The target is a 2OG-Fe dioxygenase family protein from Pseudomonadota.

Target sequence: MSLACAQIVLDAQAVQSMGDDINKHGWAYRDGQGLAQRFNLDADSWAEFASYWDGLVLDEYMADRGTYRLRRYSEFDYRVGGSLHKLPHAPYEQARYINTLNGGVARHFLPLEDGMVEHPFFTALLSGMARVFDRAAGATCDWNIRLHPYRIVTNDAEQGKPTPEGRHRDGVDYIVMLLIRRVGITGGTTRVSNPLNKTLCEVTLANGLDMIVGDDQQIMHEVSPINSLEIGRQGHRDALVIAFTRKGG

Starting nanobody, numbered sequentially along its chain: QVQLQESGGGLVQAGGSLRLSCTTSGRTFSDLGMSWFRQAPGEEREFVGAINMATGTIYYADSVKGRFTISRDNAKNTFYLQMNSLKTEDTAVYYCAANAAGLFTPDEEYYEYWGQGTQVTVSS

Co-folded model of the target and the binder:
Amino acid sequence: MSLACAQIVLDAQAVQSMGDDINKHGWAYRDGQGLAQRFNLDADSWAEFASYWDGLVLDEYMADRGTYRLRRYSEFDYRVGGSLHKLPHAPYEQARYINTLNGGVARHFLPLEDGMVEHPFFTALLSGMARVFDRAAGATCDWNIRLHPYRIVTNDAEQGKPTPEGRHRDGVDYIVMLLIRRVGITGGTTRVSNPLNKTLCEVTLANGLDMIVGDDQQIMHEVSPINSLEIGRQGHRDALVIAFTRKGG
Amino acid sequence: QVQLQESGGGLVQAGGSLRLSCTTSGRTFSDLGMSWFRQAPGEEREFVGAINMATGTIYYADSVKGRFTISRDNAKNTFYLQMNSLKTEDTAVYYCAANAAGLFTPDEEYYEYWGQGTQVTVSS
């Protein structure tokens, strides 16, 4: 098919509605089926993108000495209308007041796999969310984008903790919390709250591409622990956390 | 598709009680995000309370906390609002609302299914 309908891109109506919701409430929720339609994303392309979670590697920096988190990390620059630019690979670091578990420690993770970065949905997701956050910010911005694919594992020996630090901020301007899949688990409920700990929304992201986005300056977030659905079986929760920060300027 | 039917509204004296019911059909009841809203004449619709079906946590607007109680009966696919110590300012049309996401929020825009409403009138 050579008709123009094959392109994976977030449509303008979705950009407008998500950006407006973030301005109005500090957060937005969108279901994965609706988002797949808004991105023009077919099931095969989604399954291919999601398959890169099978290549995540153990996070050796867990302060609780847990072995339940697999991840990678890469960093990008992007401005709407320009090209997505992968930055030279560097350690991930947060201030101590932002992350009481790992703040002040440079953490050396493997980069994202080239196939994931080259996947058409990867570019569509980052450029689409940049358009959303430009609207929320009221300006076209130069974005630094940090990519955190996570697999949280749970089994009889170890409970998986998607947010082992509990209720927190990432210390950025905007965040995307995207569910990739759930396999054989219970729990993993996302709670978004204001700084005074009033719940703004609470949902168990259940289906692939289910998404919460938020203004990290207005909201805090947490995800409850996960447990195996069935005794004797391992389960996992695959998610993508994307952090957008306005570059100096 | 989800259908919602409220019942139990009516006229009651201040200090009295009413119990509203919302019967659901069309989807698995335990998968829904369920909330009560109300709208007084000339006012915007306001959040009253909700339950997160997955966690069992119940949320109330500050104006009704301590006087109203939300409950459910999964066997009957029914969502309840028990209203005690009613005040004249509780006079409103009460709406049951649902979303297919299992999402709790006080933001009415996230609820795609609505009942027709039931009138509650509290006389002095």

All structures and binding effects here are computed predictions, untested by experiment.

## Variant 1

In the binder's CDR3, T105 packs against target W27 and hydrogen-bonds to the target's L200 backbone, while D107 touches and hydrogen-bonds to target H25. Would T105→S + D107→S make a stronger or weaker binder?

Result: Much weaker, by prediction. The starting design remains the template, the best design so far.

S105 still touches W27 but loses the hydrogen bond, and S107 makes no lasting contact. Serine may be too small for these sites, though the two effects cannot be separated.

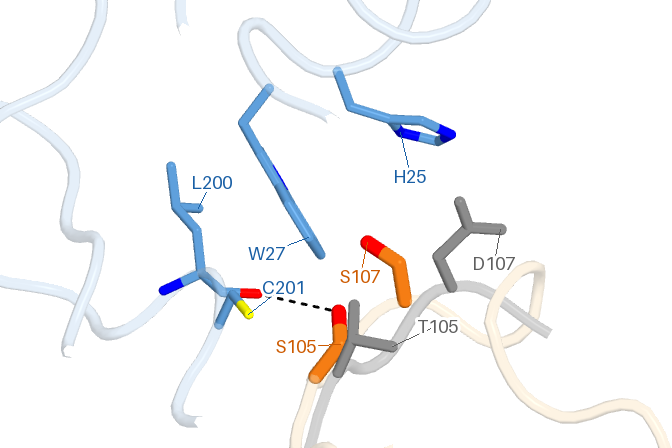
T105→S + D107→S, with old side chains gray, new ones orange, and target H25, W27, L200 and C201 blue. Here and below, any dashes link polar atoms that lie close in one sampled model; the text follows the consensus of the predictions, so the two can differ.

## Variant 2

Binder Y59, in CDR2, rests against target T199 and hydrogen-bonds to target E202. Does binding get worse or better with Y59→N?

Result: Worse, the prediction says, so the template stays.

N59 only grazes T199 and has no bond to E202, and binder F104 loses contact with target C201. Asparagine can donate hydrogen bonds but probably lacks the reach.

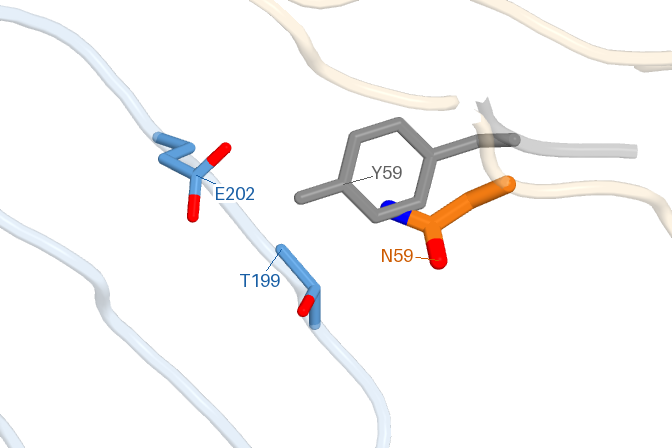
Y59→N beside target T199 and E202.

## Variant 3

Binder G102, in CDR3, just brushes target E202 and V203. Should you expect G102→Y to boost binding?

Result: No, expect a steep decline. The template keeps its glycine.

Y102 makes no more contact than glycine does, although binder Y59 gains packing against E202. The contacts do not explain the decline; the loop may need glycine's small size or backbone freedom.

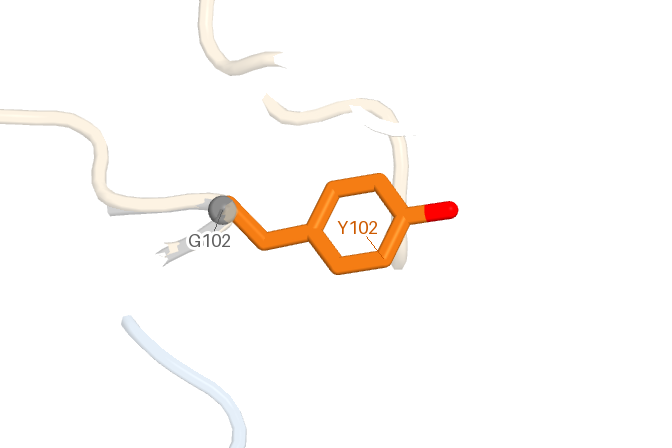
G102→Y, with no target residue near enough to draw.

## Variant 4

Binder L103, in CDR3, lies against target Y29 and V203, and binder T105 meets target W27 and the L200 backbone. Is binding impaired by L103→K + T105→Y?

Result: Yes, predicted binding is severely impaired, and neither replacement is kept.

The variant cannot be placed reliably on the target, so its contacts are unknown. A charge on a hydrophobic patch and a large ring in threonine's space are both plausible causes.

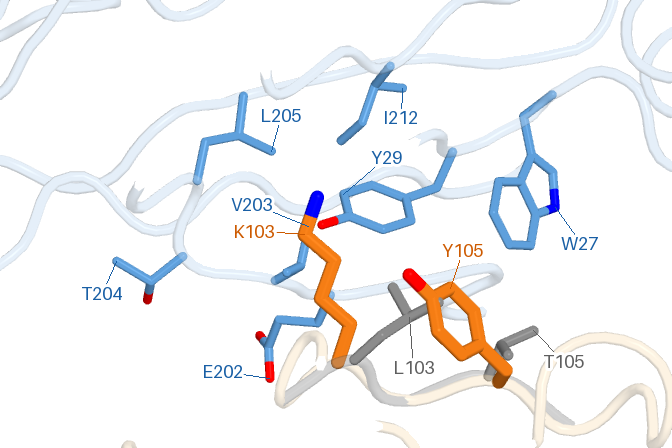
L103→K + T105→Y overlaid on the template's pose, near target W27, Y29, E202 and V203.

## Variant 5

Binder Y59 supplies packing against target T199 and a hydrogen bond to target E202. Does Y59→L favour or disfavour binding?

Result: It strongly disfavours modelled binding. The template is unchanged.

Leucine's side chain cannot hydrogen-bond to E202 and scarcely reaches T199. Binder F104 again loses target C201, and a new hydrogen bond from binder E109 to target H25 apparently cannot compensate.

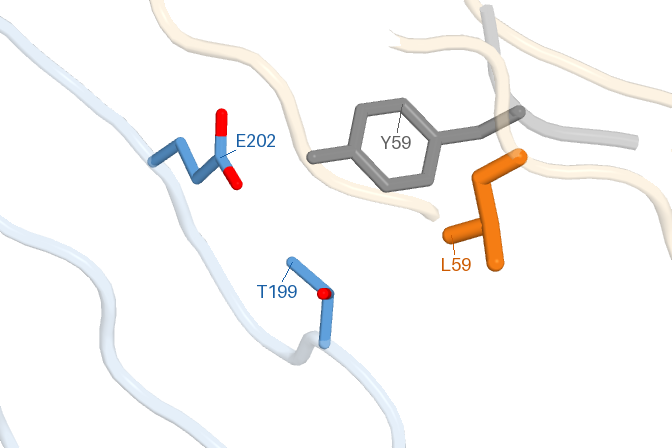
Y59→L beside target T199 and E202.

## Variant 6

Binder T57, in CDR2, makes only glancing contact with target E202. If T57→Y were made, would you call the binder stronger or weaker?

Result: Far weaker, as computed. T57 stays in the template.

Y57 finds no stable partner, and binder F104 loses its packing against target C201. The ring may disturb the nearby interface while adding nothing of its own.

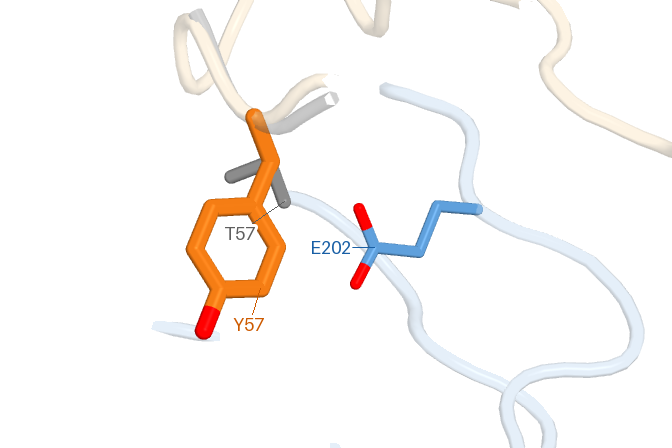
T57→Y near target E202.

## Variant 7

Binder Y110, in CDR3, packs against target W27 and Y29 and hydrogen-bonds to target D21, R30 and the Y29 backbone. Binder T105 contacts target W27 and L200. Is binding worse or better with T105→F + Y110→W?

Result: Much worse, according to the prediction. The template stands.

No dependable binding pose emerges. Tryptophan lacks tyrosine's hydroxyl, and both new side chains are larger, so lost hydrogen bonds or crowding around W27 could be responsible.

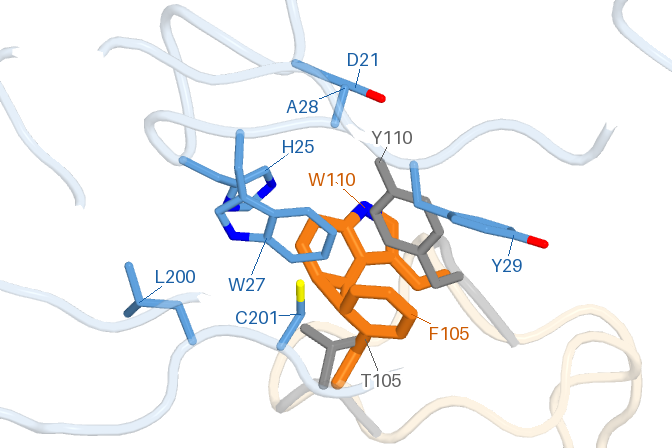
T105→F + Y110→W overlaid on the template's pose, near target D21, W27, Y29 and L200.

## Variant 8

Binder D107 touches and hydrogen-bonds to target H25, while binder Y110 links target D21, W27, Y29 and R30. Should you expect a boost from D107→E + Y110→R?

Result: No, expect a large decline. Both replacements are dropped.

E107 preserves the H25 contacts. R110 forms a salt bridge with D21, packs against W27 and bonds to its backbone, but loses Y29 and brings a positive charge near R30. That loss and repulsion probably outweigh the salt bridge, though E107 may also contribute.

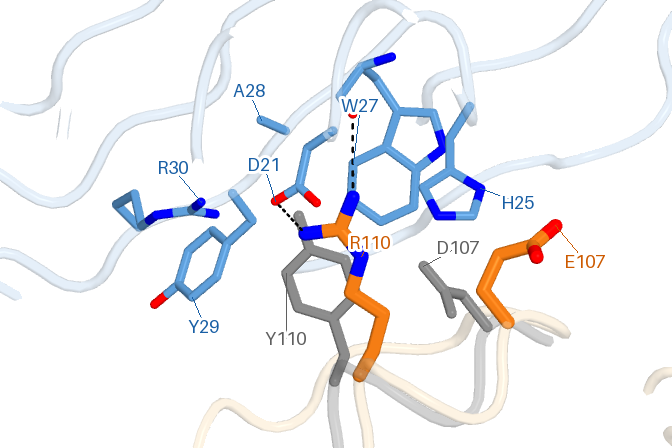
D107→E + Y110→R among target D21, H25, W27, Y29 and R30.

## Variant 9

Binder D107 sits against H25, on a target helix, and shares a hydrogen bond with it. Is binding impaired by D107→I?

Result: Not at all; predicted binding is enhanced. This variant becomes the template.

I107 gives up the hydrogen bond but packs against both target H25 and W27. Binder E109 also no longer lies close to the like-charged target D21. A branched hydrophobic side chain seems to suit the two rings, and reduced repulsion may help.

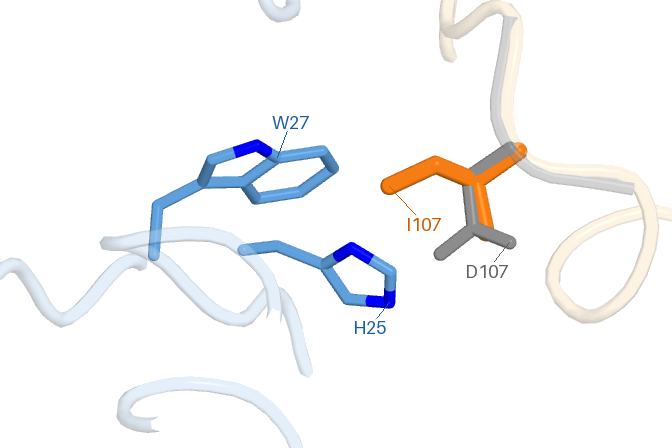
D107→I beside target H25 and W27.

## Variant 10

In the template carrying I107, binder Y59 still touches target T199 and bonds to target E202. Does Y59→L favour or disfavour binding here?

Result: It disfavours predicted binding, so Y59 is retained.

As before, the E202 bond disappears, contact with T199 fades, and binder F104 loses target C201. Seeing this in two backgrounds suggests that tyrosine's reach and hydroxyl matter.

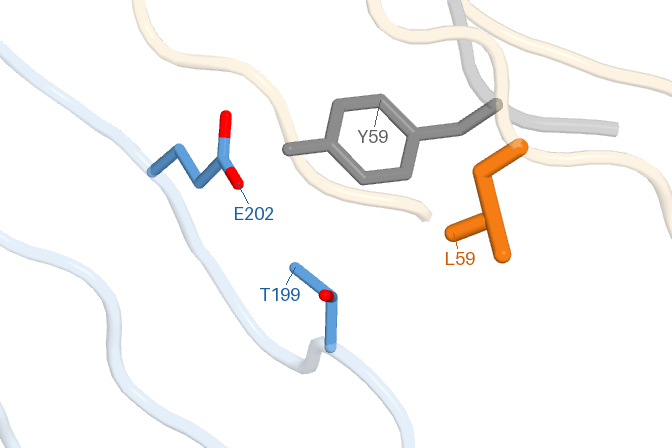
Y59→L in the I107 background, with target T199 and E202.

## Variant 11

Binder F104 lies along target T199, C201 and E202, with a backbone-to-backbone hydrogen bond to E202 on a target strand. Binder Y110 engages target D21, W27, Y29 and R30. Would F104→Y + Y110→I give a stronger or weaker binder?

Result: A far weaker one is predicted. The template does not change.

The pose is too uncertain for contacts to be read. Isoleucine removes the ring and hydroxyl at 110, and an added hydroxyl may fit poorly at 104; either could matter.

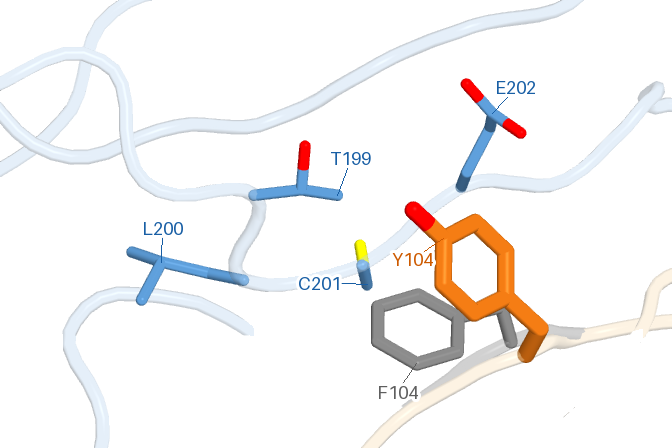
F104→Y overlaid on the template's pose, with target T199, L200, C201 and E202.

## Variant 12

Binder G102 skims target E202 and V203, while binder Y110 combines packing on target W27 and Y29 with bonds to target D21, R30 and the Y29 backbone. Does binding get worse or better with G102→R + Y110→L?

Result: Much worse, as modelled. Neither replacement carries forward.

R102 hardly touches the target, and L110 retains only the W27 packing. Binder E109 gains a salt bridge with target K24, but losing tyrosine's hydrogen bonds, glycine's flexibility or both likely costs more.

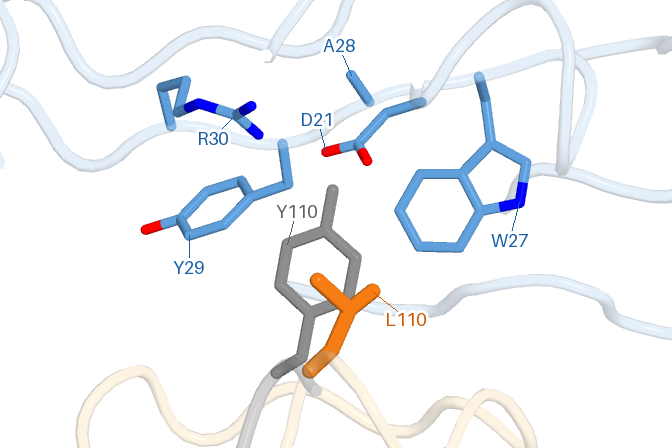
Y110→L among target D21, W27, Y29 and R30.

## Variant 13

Binder G33, in CDR1, has no persistent target contact, and binder A54, in CDR2, only grazes target T204. Should you expect G33→L + A54→D to boost binding?

Result: Yes, a boost is predicted. Both replacements join I107 in the template.

Neither new residue steadily touches the target. Binder N52 even loses its hydrogen bond to target E202, and binder Y59 its packing against target T199. The contacts do not explain the gain; one or both replacements might act through loop shape.

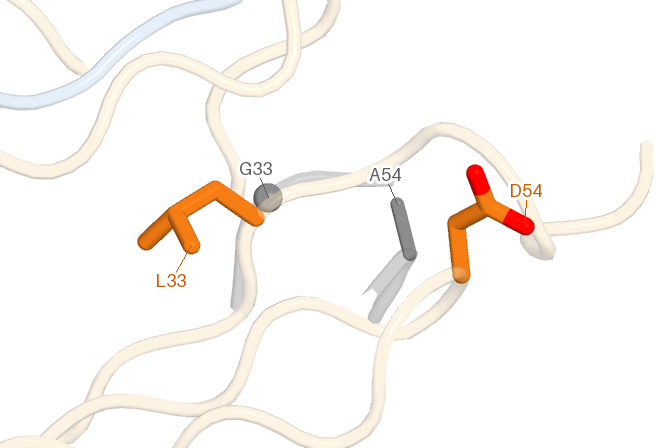
G33→L + A54→D, with the earlier binder overlaid on the new pose and no target residue near enough to draw.

## Variant 14

Binder L103 now nestles against target Y29, C201 and V203, and binder I107 against target H25 and W27. Is binding impaired by L103→F + I107→D?

Result: Yes, computed binding is greatly impaired. The template keeps L103 and I107.

F103 has the same partners as leucine, but D107 scarcely meets either ring. Binder A101 loses target Y29, binder Y110 loses its bond to target D21, and binder E109 again approaches that acidic residue, although binder P106 gains packing against target L200. Undoing variant 9 probably explains part of the decline, and phenylalanine's bulk may add to it.

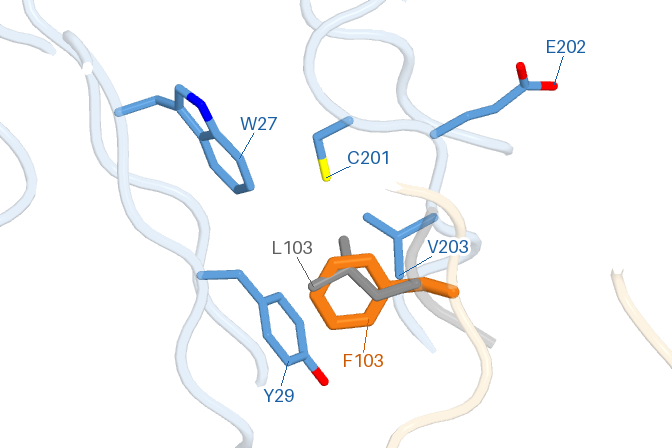
L103→F among target W27, Y29, C201 and V203.

## Variant 15

Binder A101, in CDR3, rests on target Y29, and binder I107 on target H25 and W27. Does A101→M + I107→H favour or disfavour binding?

Result: It disfavours binding in the prediction, and the template holds.

Both new residues keep those contacts, and binder H107 and E109 each gain a hydrogen bond to H25. However, E109 sits near target D21 again, and binder L103 loses target C201. Repulsion and poorer packing may outweigh the new bonds, but neither replacement can be blamed alone.

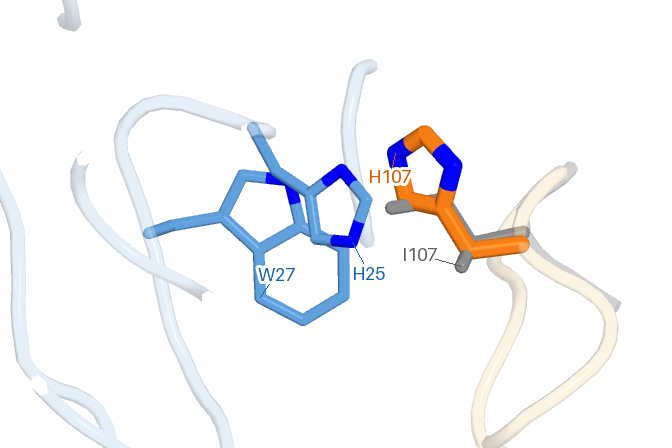
I107→H beside target H25 and W27.

## What this target wants

The best design comes from variant 13. It carries G33→L + A54→D + D107→I and is predicted to bind far better than the starting nanobody.

Final sequence: QVQLQESGGGLVQAGGSLRLSCTTSGRTFSDLLMSWFRQAPGEEREFVGAINMDTGTIYYADSVKGRFTISRDNAKNTFYLQMNSLKTEDTAVYYCAANAAGLFTPIEEYYEYWGQGTQVTVSS

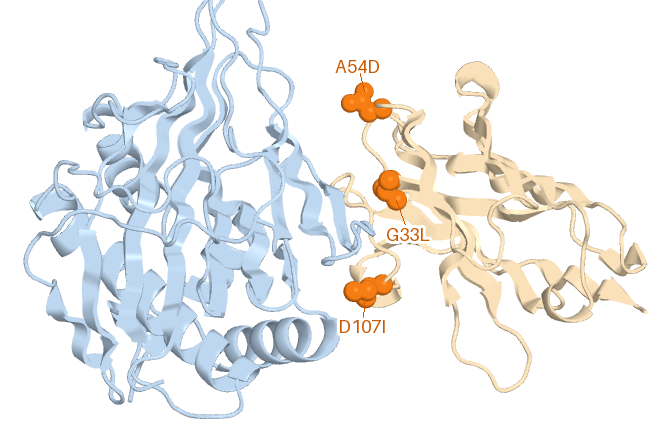
The final complex, with the target pale blue, the binder pale orange, and the side chains from G33→L + A54→D + D107→I as orange spheres.

CDR3 carries most of this confidently modelled interface. The predictions favour mainly nonpolar packing against the target's strands: binder A101 on target Y29, binder L103 on target Y29, C201 and V203, and a compact binder T105 on target W27. Binder F104 covers target T199 and C201 while its backbone bonds to target E202. At binder position 107, isoleucine against target H25 and W27 is preferred to aspartate.

They also favour two binder tyrosines: Y59, which reaches target E202, and Y110, which packs on target W27 and Y29 while bonding to target D21, R30 and the Y29 backbone. Binder L33 and D54 are favoured as a pair, for unclear reasons.

The predictions argue against shortening the binder's Y59 or putting tyrosine in place of its T57 or G102. Replacing binder L103, F104, T105 or Y110 also looks risky, although that evidence comes only from paired replacements, as does the hint to keep like charges away from target D21 and R30.